Shaping a minibinder for a possible Fe-S protein

The starting design is a 68-residue, three-helix minibinder that rests its second helix and the following loop against the target, a possible Fe-S protein from Actinomycetes.

Target: MPPSMKSRTVVARVDELPPGSMTVVPVGKFGVGVYNIDGTYSAIANYCPHRGGPMCVGQLTGETTAGAAPYSQVFSRQNEFIKCPWHGWEFELASGQAAAANVRVRTYEVVVEDGDVILLGA

Starting design: GRREELDRKFDELYPIYKKKIAKAKDEELAAEINFRFEQAEFSIEEGNDDDSIEHVLEEMLKLLEENR

In silico complex, binder last:
């Protein structure tokens, strides 16, 4: 389907989805979580590809990586990952990439038009 | 290899999906059939790991067999 014919779903008015908030839009079987993180919108499927958990019920988190010193760790990027509540799989909101596996969850474009937050292609 | 077998399984399920969606009269059933197909297609296109692709194909197959 050409990009200009993607479905369009009005999610909310901009002031109804302020920074730090999210909503699950009831499109498709399990919905799509739409997040406003510090003024940036991200949209991700509410279906964990591991075993089908409701990802968008989970908590926002960050990532842990190796520190500069041997055997040390660094935690960063808080609110950039969503943690599925069933088995704790974590996915980057912007890309859908799992933190610890070669698995990607579908993400969607979000645009703002005339004060409306619009979900594309869901 | 294993990935080639999973690709073949998806290809075998595709015509079954097409027939089921064309005959589905229940909107909720049609939505679930489309969701399972879209999940499988996305997983294959993104190159998700074989275990993940297999799981999605198994879920699709179960739905198609249960609503024959």
């Amino acid at each position: 389907m050409p990009p200009s014919m993607k479905s369009r779903t009005v999610v909310a008015r901009v002031d109804e989805l302020p920074p730090g908030s999210m909503t699950v839009v009831p499109v498709g079987k399990f919905g799509v979580g739409v997040y406003n993180i510090d003024g940036t919108y991200s949209a991700i499927a509410n279906y964990c590809p591991h075993r089908g958990g409701p990802m968008c019920v989970g908590q926002l988190t960050g990532e842990t990586t190796a520190g500069a010193a041997p055997y040390s760790q660094v935690f960063s990027r808080q609110n950039e990952f969503i943690k599925c509540p069933w088995h704790g799989w974590e996915f980057e909101l912007a890309s859908g990439q799992a933190a610890a596996a070669n698995v990607r969850v579908r993400t969607y474009e979000v645009v703002v038009e005339d004060g409306d937050v619009i979900l594309l292609g869901a | 290899g294993r990935r080639e077998e999973l690709d073949r399984k998806f290809d075998e399920l595709y015509p079954i999906y097409k027939k089921k969606i064309a005959k589905a009269k229940d909107e909720e059933l049609a939505a679930e059939i489309n969701f399972r197909f879209e999940q499988a297609e996305f997983s294959i296109e993104e190159g998700n790991d074989d275990d993940s692709i297999e799981h999605v194909l198994e879920e699709m197959l179960k739905l198609l067999e249960e609503n024959r």

Along helix 2, the binder's E32 pairs with target K29, while F35, R36 and Q39 gather around target Y47. Farther on, binder F42 and E46 meet target R104, and the binder's loop hydrogen bonds to target N102 and R104.

All structures here, and all verdicts on whether binding rises, falls or holds, are computed rather than measured. Each mutant is built from and compared with the template, meaning the best design so far.

Mutant 1. Let's talk about F42G and G47N. Binder F42 lies against target R104, V105 and R106, and the backbone of binder G47 hydrogen bonds to target N102. The pair is predicted to hurt binding badly, and no reliable pose emerges. Glycine removes the ring and tends to loosen helices, though the loop substitution may also contribute.

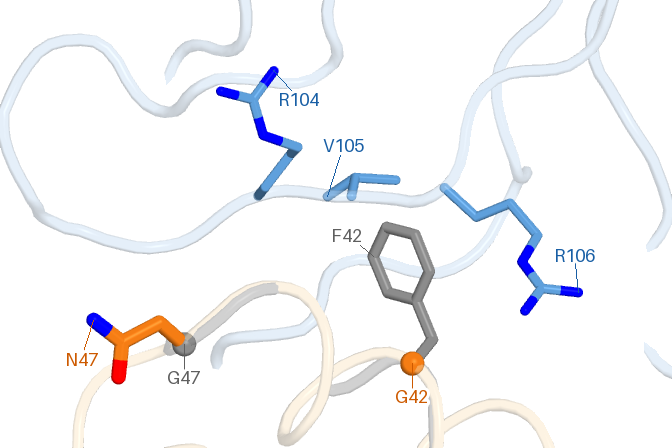
F42G and G47N overlaid on the template's pose near target R104, V105 and R106, with old side chains gray, new ones orange and target residues blue. Each close-up shows one of several predicted models, with close polar atoms joined by dashes; the description keeps to bonds found in a majority of the models.

Mutant 2. R36N shortens a side chain that hydrogen bonds to target Y47, and F42W enlarges the ring on target R104 to R106. When both are applied, predicted binding weakens. The binder's placement is uncertain, so contacts cannot say which substitution is responsible.

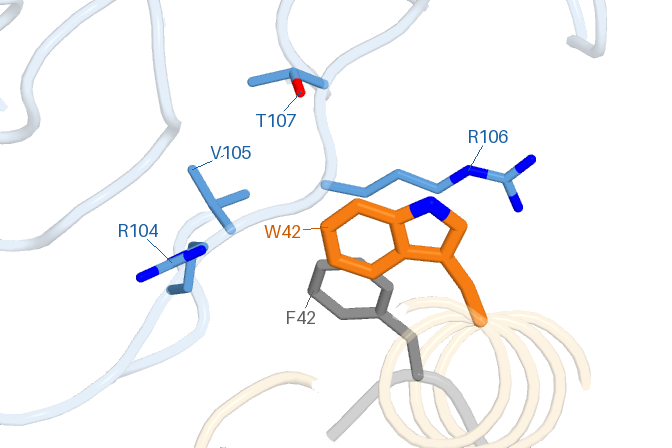
F42W beside target R104, V105, R106 and T107.

Mutant 3. N48E and D49Q alter loop residues that hydrogen bond to the target backbone at R104 and N102, respectively, while S52V replaces a helix 3 serine that grazes target P49 and V103. The computed outcome against the template is a large loss, with no settled pose. Glutamate lacks asparagine's side-chain hydrogen bond donor, which could undo the link to target R104.

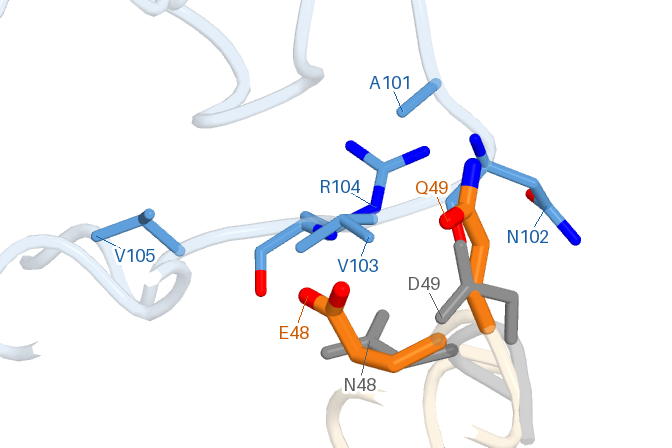
N48E and D49Q on the template's pose, with target A101 to V105.

Mutant 4. Binder F35 nestles among target K29, F30 and Y47, and binder N48 touches target V103 and R104. With F35E and N48T, the binder is expected to bind far less avidly. It finds no dependable position, plausibly in part because a charge is a poor replacement for a ring in an aromatic patch.

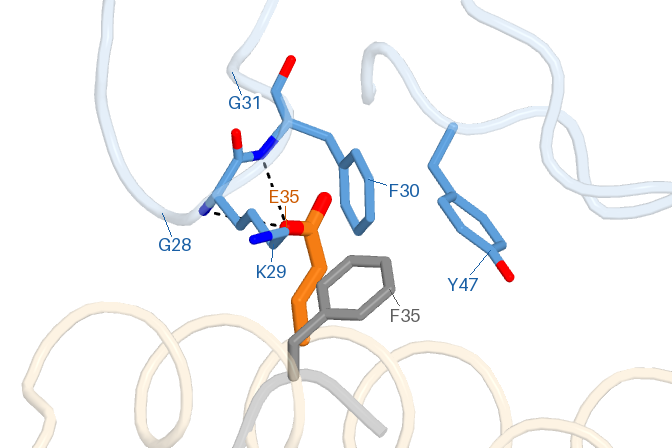
F35E among target K29, F30 and Y47.

Mutant 5. Consider E27K, F42Y and N48I. Binder E27 has no lasting target contact, F42 covers target R104 to R106, and N48 bonds to the backbone of target R104. The trio hurts predicted binding severely and leaves the pose unresolved. Isoleucine's side chain cannot hydrogen bond, which is one possible cause among several.

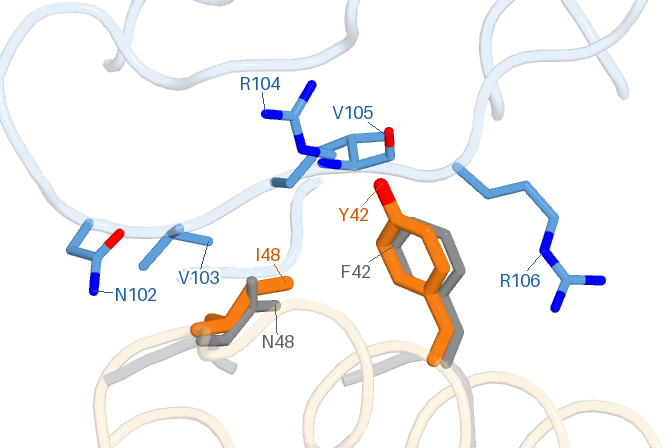
F42Y and N48I on the template's pose, with target N102 to R106.

Mutant 6. F42G, D49Q and S52W change the ring on target R104 to R106, the loop residue bonded to target N102, and the serine near target P49. When they are applied, modelled binding should weaken sharply. No clear pose remains, perhaps because packing is removed in one place and bulk added in another.

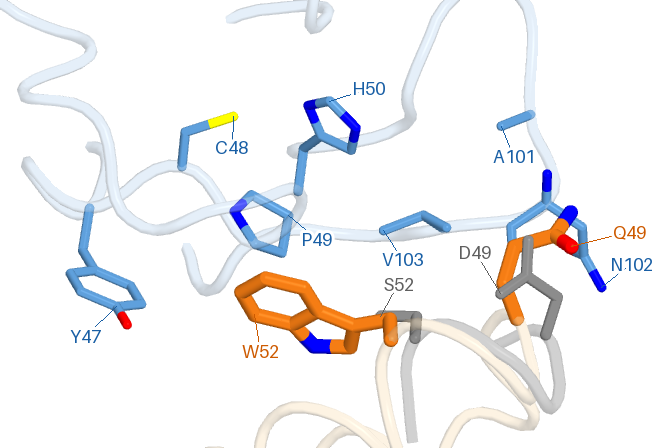
D49Q and S52W on the template's pose, near target P49, H50, N102 and V103.

Mutant 7. E28D, E46G and D49H replace residues that, in turn, brush target K29, form a salt bridge with target R104 and bond to target N102. The predicted result is a heavy loss, without a trustworthy pose. Glycine cannot supply the salt bridge and may also fray the end of helix 2.

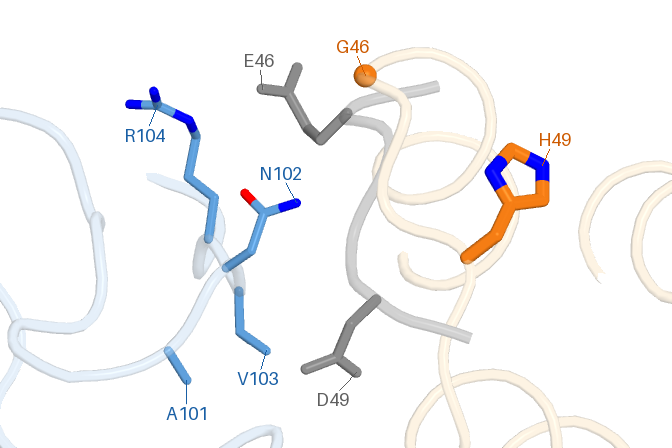
D49H and E46G on the template's pose, with target A101 to R104.

Mutant 8. Binder F35 sits against target K29, F30 and Y47, whereas binder H55 only skims target P49, H50 and R51. With F35L and H55S, the binder is expected to hold on much less tightly. Its position is unclear. Leucine may be unable to match a flat aromatic ring, although H55S could share the blame.

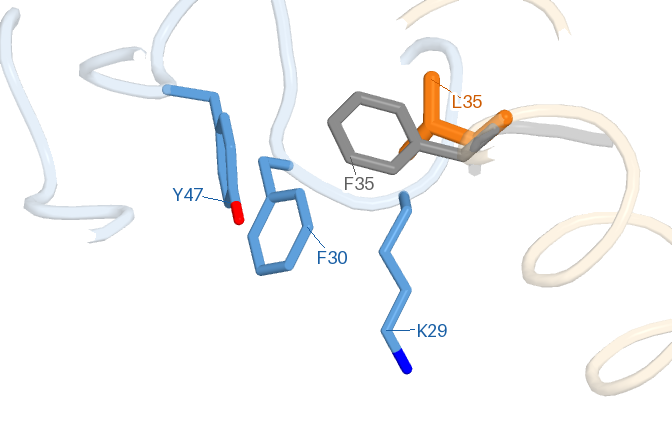
F35L on the template's pose, beside target K29, F30 and Y47.

Mutant 9. Let's turn to F35Y, Q39N and E46D. Binder F35 and Q39 both touch target Y47, and E46 pairs with target R104. These substitutions are predicted to hurt binding greatly, and no convincing pose results. One adds a hydroxyl and the others each remove a carbon, suggesting that shape or reach matters along helix 2.

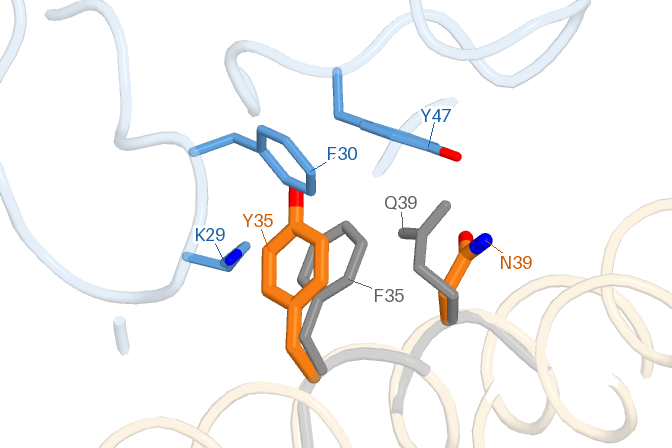
F35Y and Q39N on the template's pose, near target K29, F30 and Y47.

Mutant 10. E46D shortens the partner of target R104, and D49G removes a side chain beside target N102. When both are applied, computed binding weakens drastically, with no firm placement. Aspartate may fall short of the arginine, and glycine may loosen the loop that presents the backbone hydrogen bond.

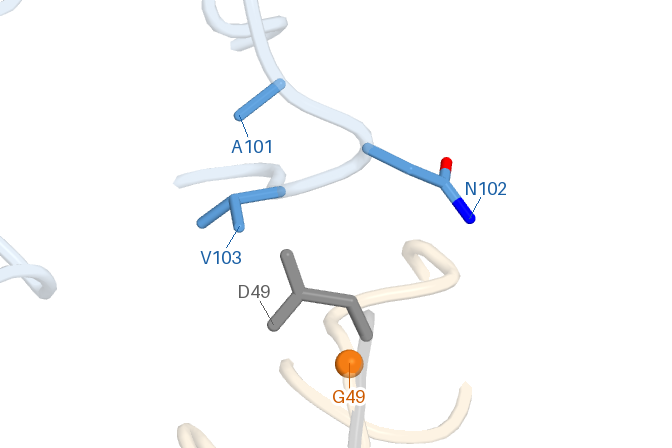
D49G on the template's pose, with target A101, N102 and V103.

Mutant 11. Next come Y14K, R36D and E59D. Of the old residues, only R36 has a steady contact, its hydrogen bond to target Y47. The predicted outcome is a gain, and this mutant becomes the template. The pose shifts: binder D36 touches target K29 and bonds to its backbone, while binder D59 now packs against and hydrogen bonds to target Y47. Binder F35 trades target K29 and Y47 for G28 and V32, and binder E32 loses its salt bridge. Drawing helix 3 onto the tyrosine may explain the gain, but no substitution is tested alone.

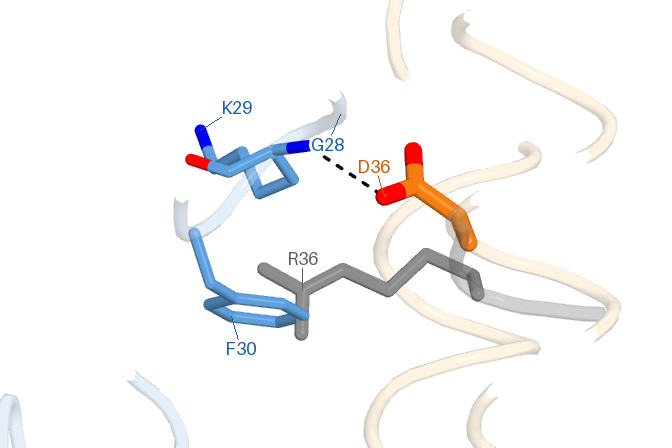
R36D near target G28, K29 and F30, with the old binder overlaid on the new pose.

Mutant 12. In this template, binder S52 bonds to the backbone of target P49, E66 forms a salt bridge with target K29, and R68 has no regular partner. With S52K, E66D and R68A, the binder is expected to bind far less avidly. The pose becomes unreliable; lysine may crowd the proline, and aspartate may stretch the salt bridge.

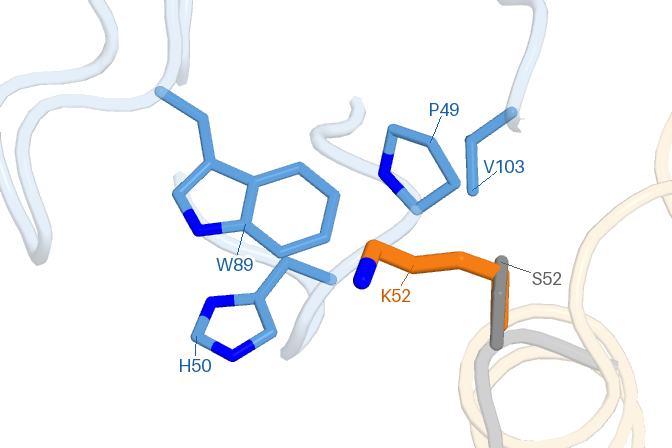
S52K on the template's pose, near target P49, H50, W89 and V103.

Mutant 13. Let's talk about S52A, V56R and E66K, at positions touching target P49, Y47 and K29, respectively. Together they hurt predicted binding badly. Binder A52 and R56 still rest on those same partners, but K66 loses steady contact. Likely costs are a positive charge replacing the partner of target K29 and another replacing a nonpolar contact.

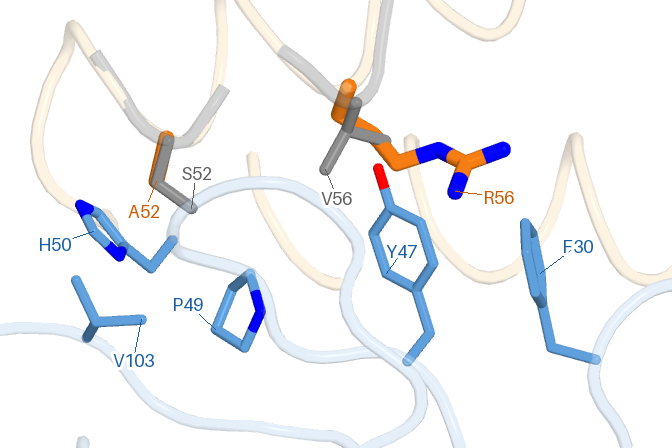
S52A and V56R beside target F30, Y47, P49 and V103.

Mutant 14. D49T changes a residue lying against target N102 and V103, and S52W replaces the serine bonded to target P49. When they are applied, modelled binding should fall steeply. No pose is well defined. Tryptophan may be too large here, though the loop also loses its aspartate.

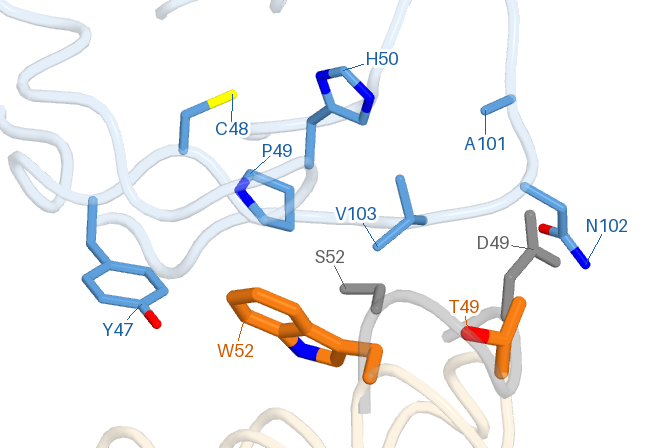
S52W and D49T near target P49, H50, N102 and V103.

Mutant 15. D49T now joins L63Q and E66Y. Binder D49 meets target N102 and V103, L63 leans on target K29 and F30, and E66 pairs with target K29. The computed outcome is a large loss. Binder T49 only grazes its partners, Q63 just brushes target K29, and Y66 makes no steady contact, suggesting a looser fit at both ends of the interface.

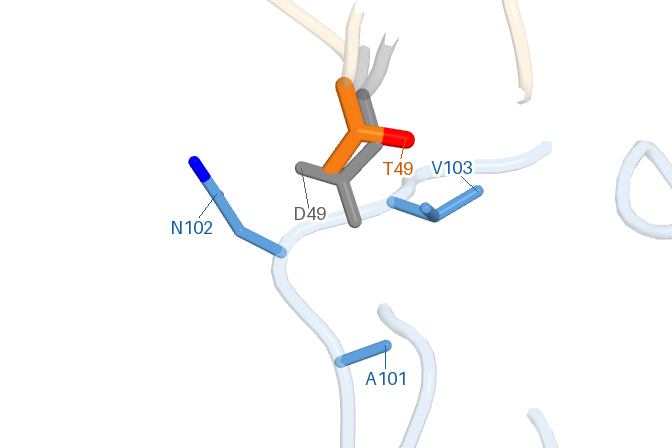
D49T beside target A101, N102 and V103.

Mutant 16. Binder F35 now contacts target V27, G28, V32, Y108 and A122, and binder D49 holds target N102 and V103. With F35L and D49H, the binder is predicted to bind much more weakly, and it cannot be placed reliably. Both substitutions appear in earlier losses, hinting that the ring, the aspartate or both still matter in the shifted pose.

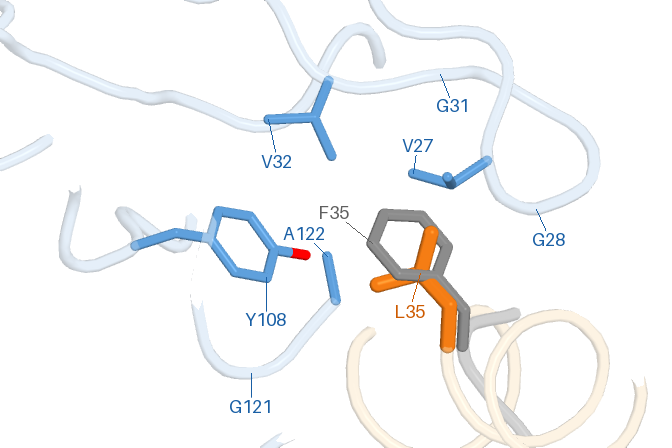
F35L among target V27, G28, V32, Y108 and A122.

Mutant 17. Consider D36L and S52A, which replace residues that hydrogen bond to the target backbone at K29 and P49. The pair is predicted to help binding greatly, and this mutant becomes the template. Binder L36 packs against target F30 and Y47, A52 fits against target P49 and V103, and E32 takes up a bond to the backbone of target K29. Nonpolar side chains probably suit these water-shy surfaces. Neither substitution is isolated, but the result suggests that mutant 13 suffers mainly from V56R or E66K.

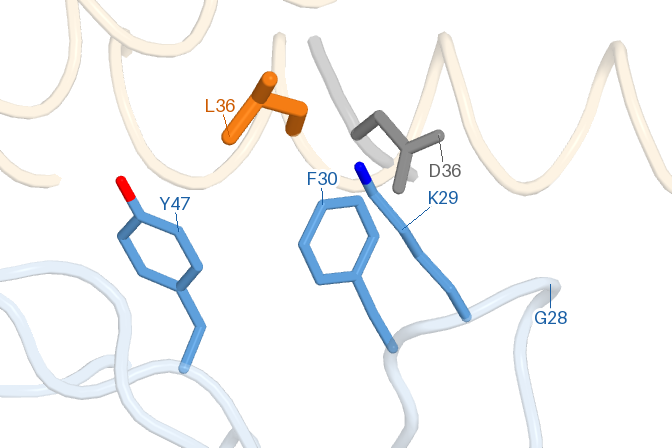
D36L beside target G28, K29, F30 and Y47.

Mutant 18. F42W enlarges the ring on target R104 to R106, and L63Y replaces a leucine that now only skims target K29. When both are applied, predicted binding weakens sharply. Binder W42 keeps the same partners and Y63 packs against target K29, but binder E32 loses its backbone bond to that lysine and its contacts with target G28 and F30. The added bulk may nudge helix 2 out of place, despite new contacts from binder F35 and Q39.

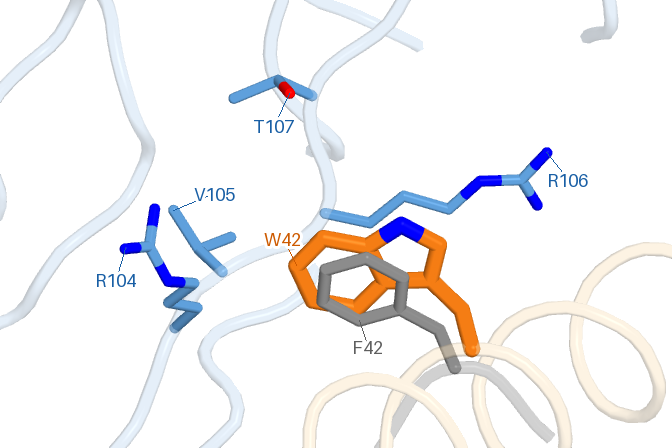
F42W against target R104, V105, R106 and T107.

The best design overall is mutant 17, which carries Y14K, R36L, S52A and E59D relative to the start. It ranks far above the starting design, and its interface is predicted with confidence.

Final design: GRREELDRKFDELKPIYKKKIAKAKDEELAAEINFLFEQAEFSIEEGNDDDAIEHVLEDMLKLLEENR

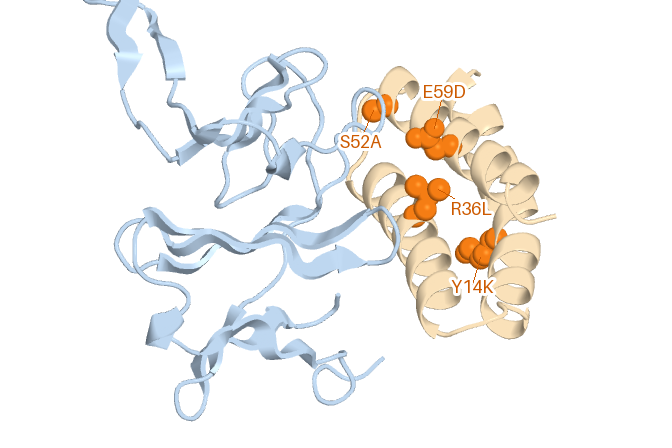
The final complex, with the target pale blue, the binder pale orange and side chains that differ from the start as orange spheres.

So what does this target want? The predictions favor a nonpolar center, with binder F35 and L36 on target F30 and Y47, and binder Q39, V56 and a hydrogen-bonding D59 around that tyrosine. They also favor phenylalanine at binder position 42, across target R104 to R106, and a small alanine at 52, against target P49 and V103.

Around that center, the favored design answers the target's positive charges with glutamates: binder E38 for target R106, E46 for target R104 and E66 for target K29. Binder E32, N48, D49 and H55 add hydrogen bonds to the target backbone.

The predictions argue against replacing binder F35 or F42, even with other aromatics, disturbing N48 or D49, putting bulk at 52, or giving up the glutamates at 46 and 66. Since every mutant combines substitutions, these preferences are inferred from recurring patterns, and the contribution of any single position remains uncertain.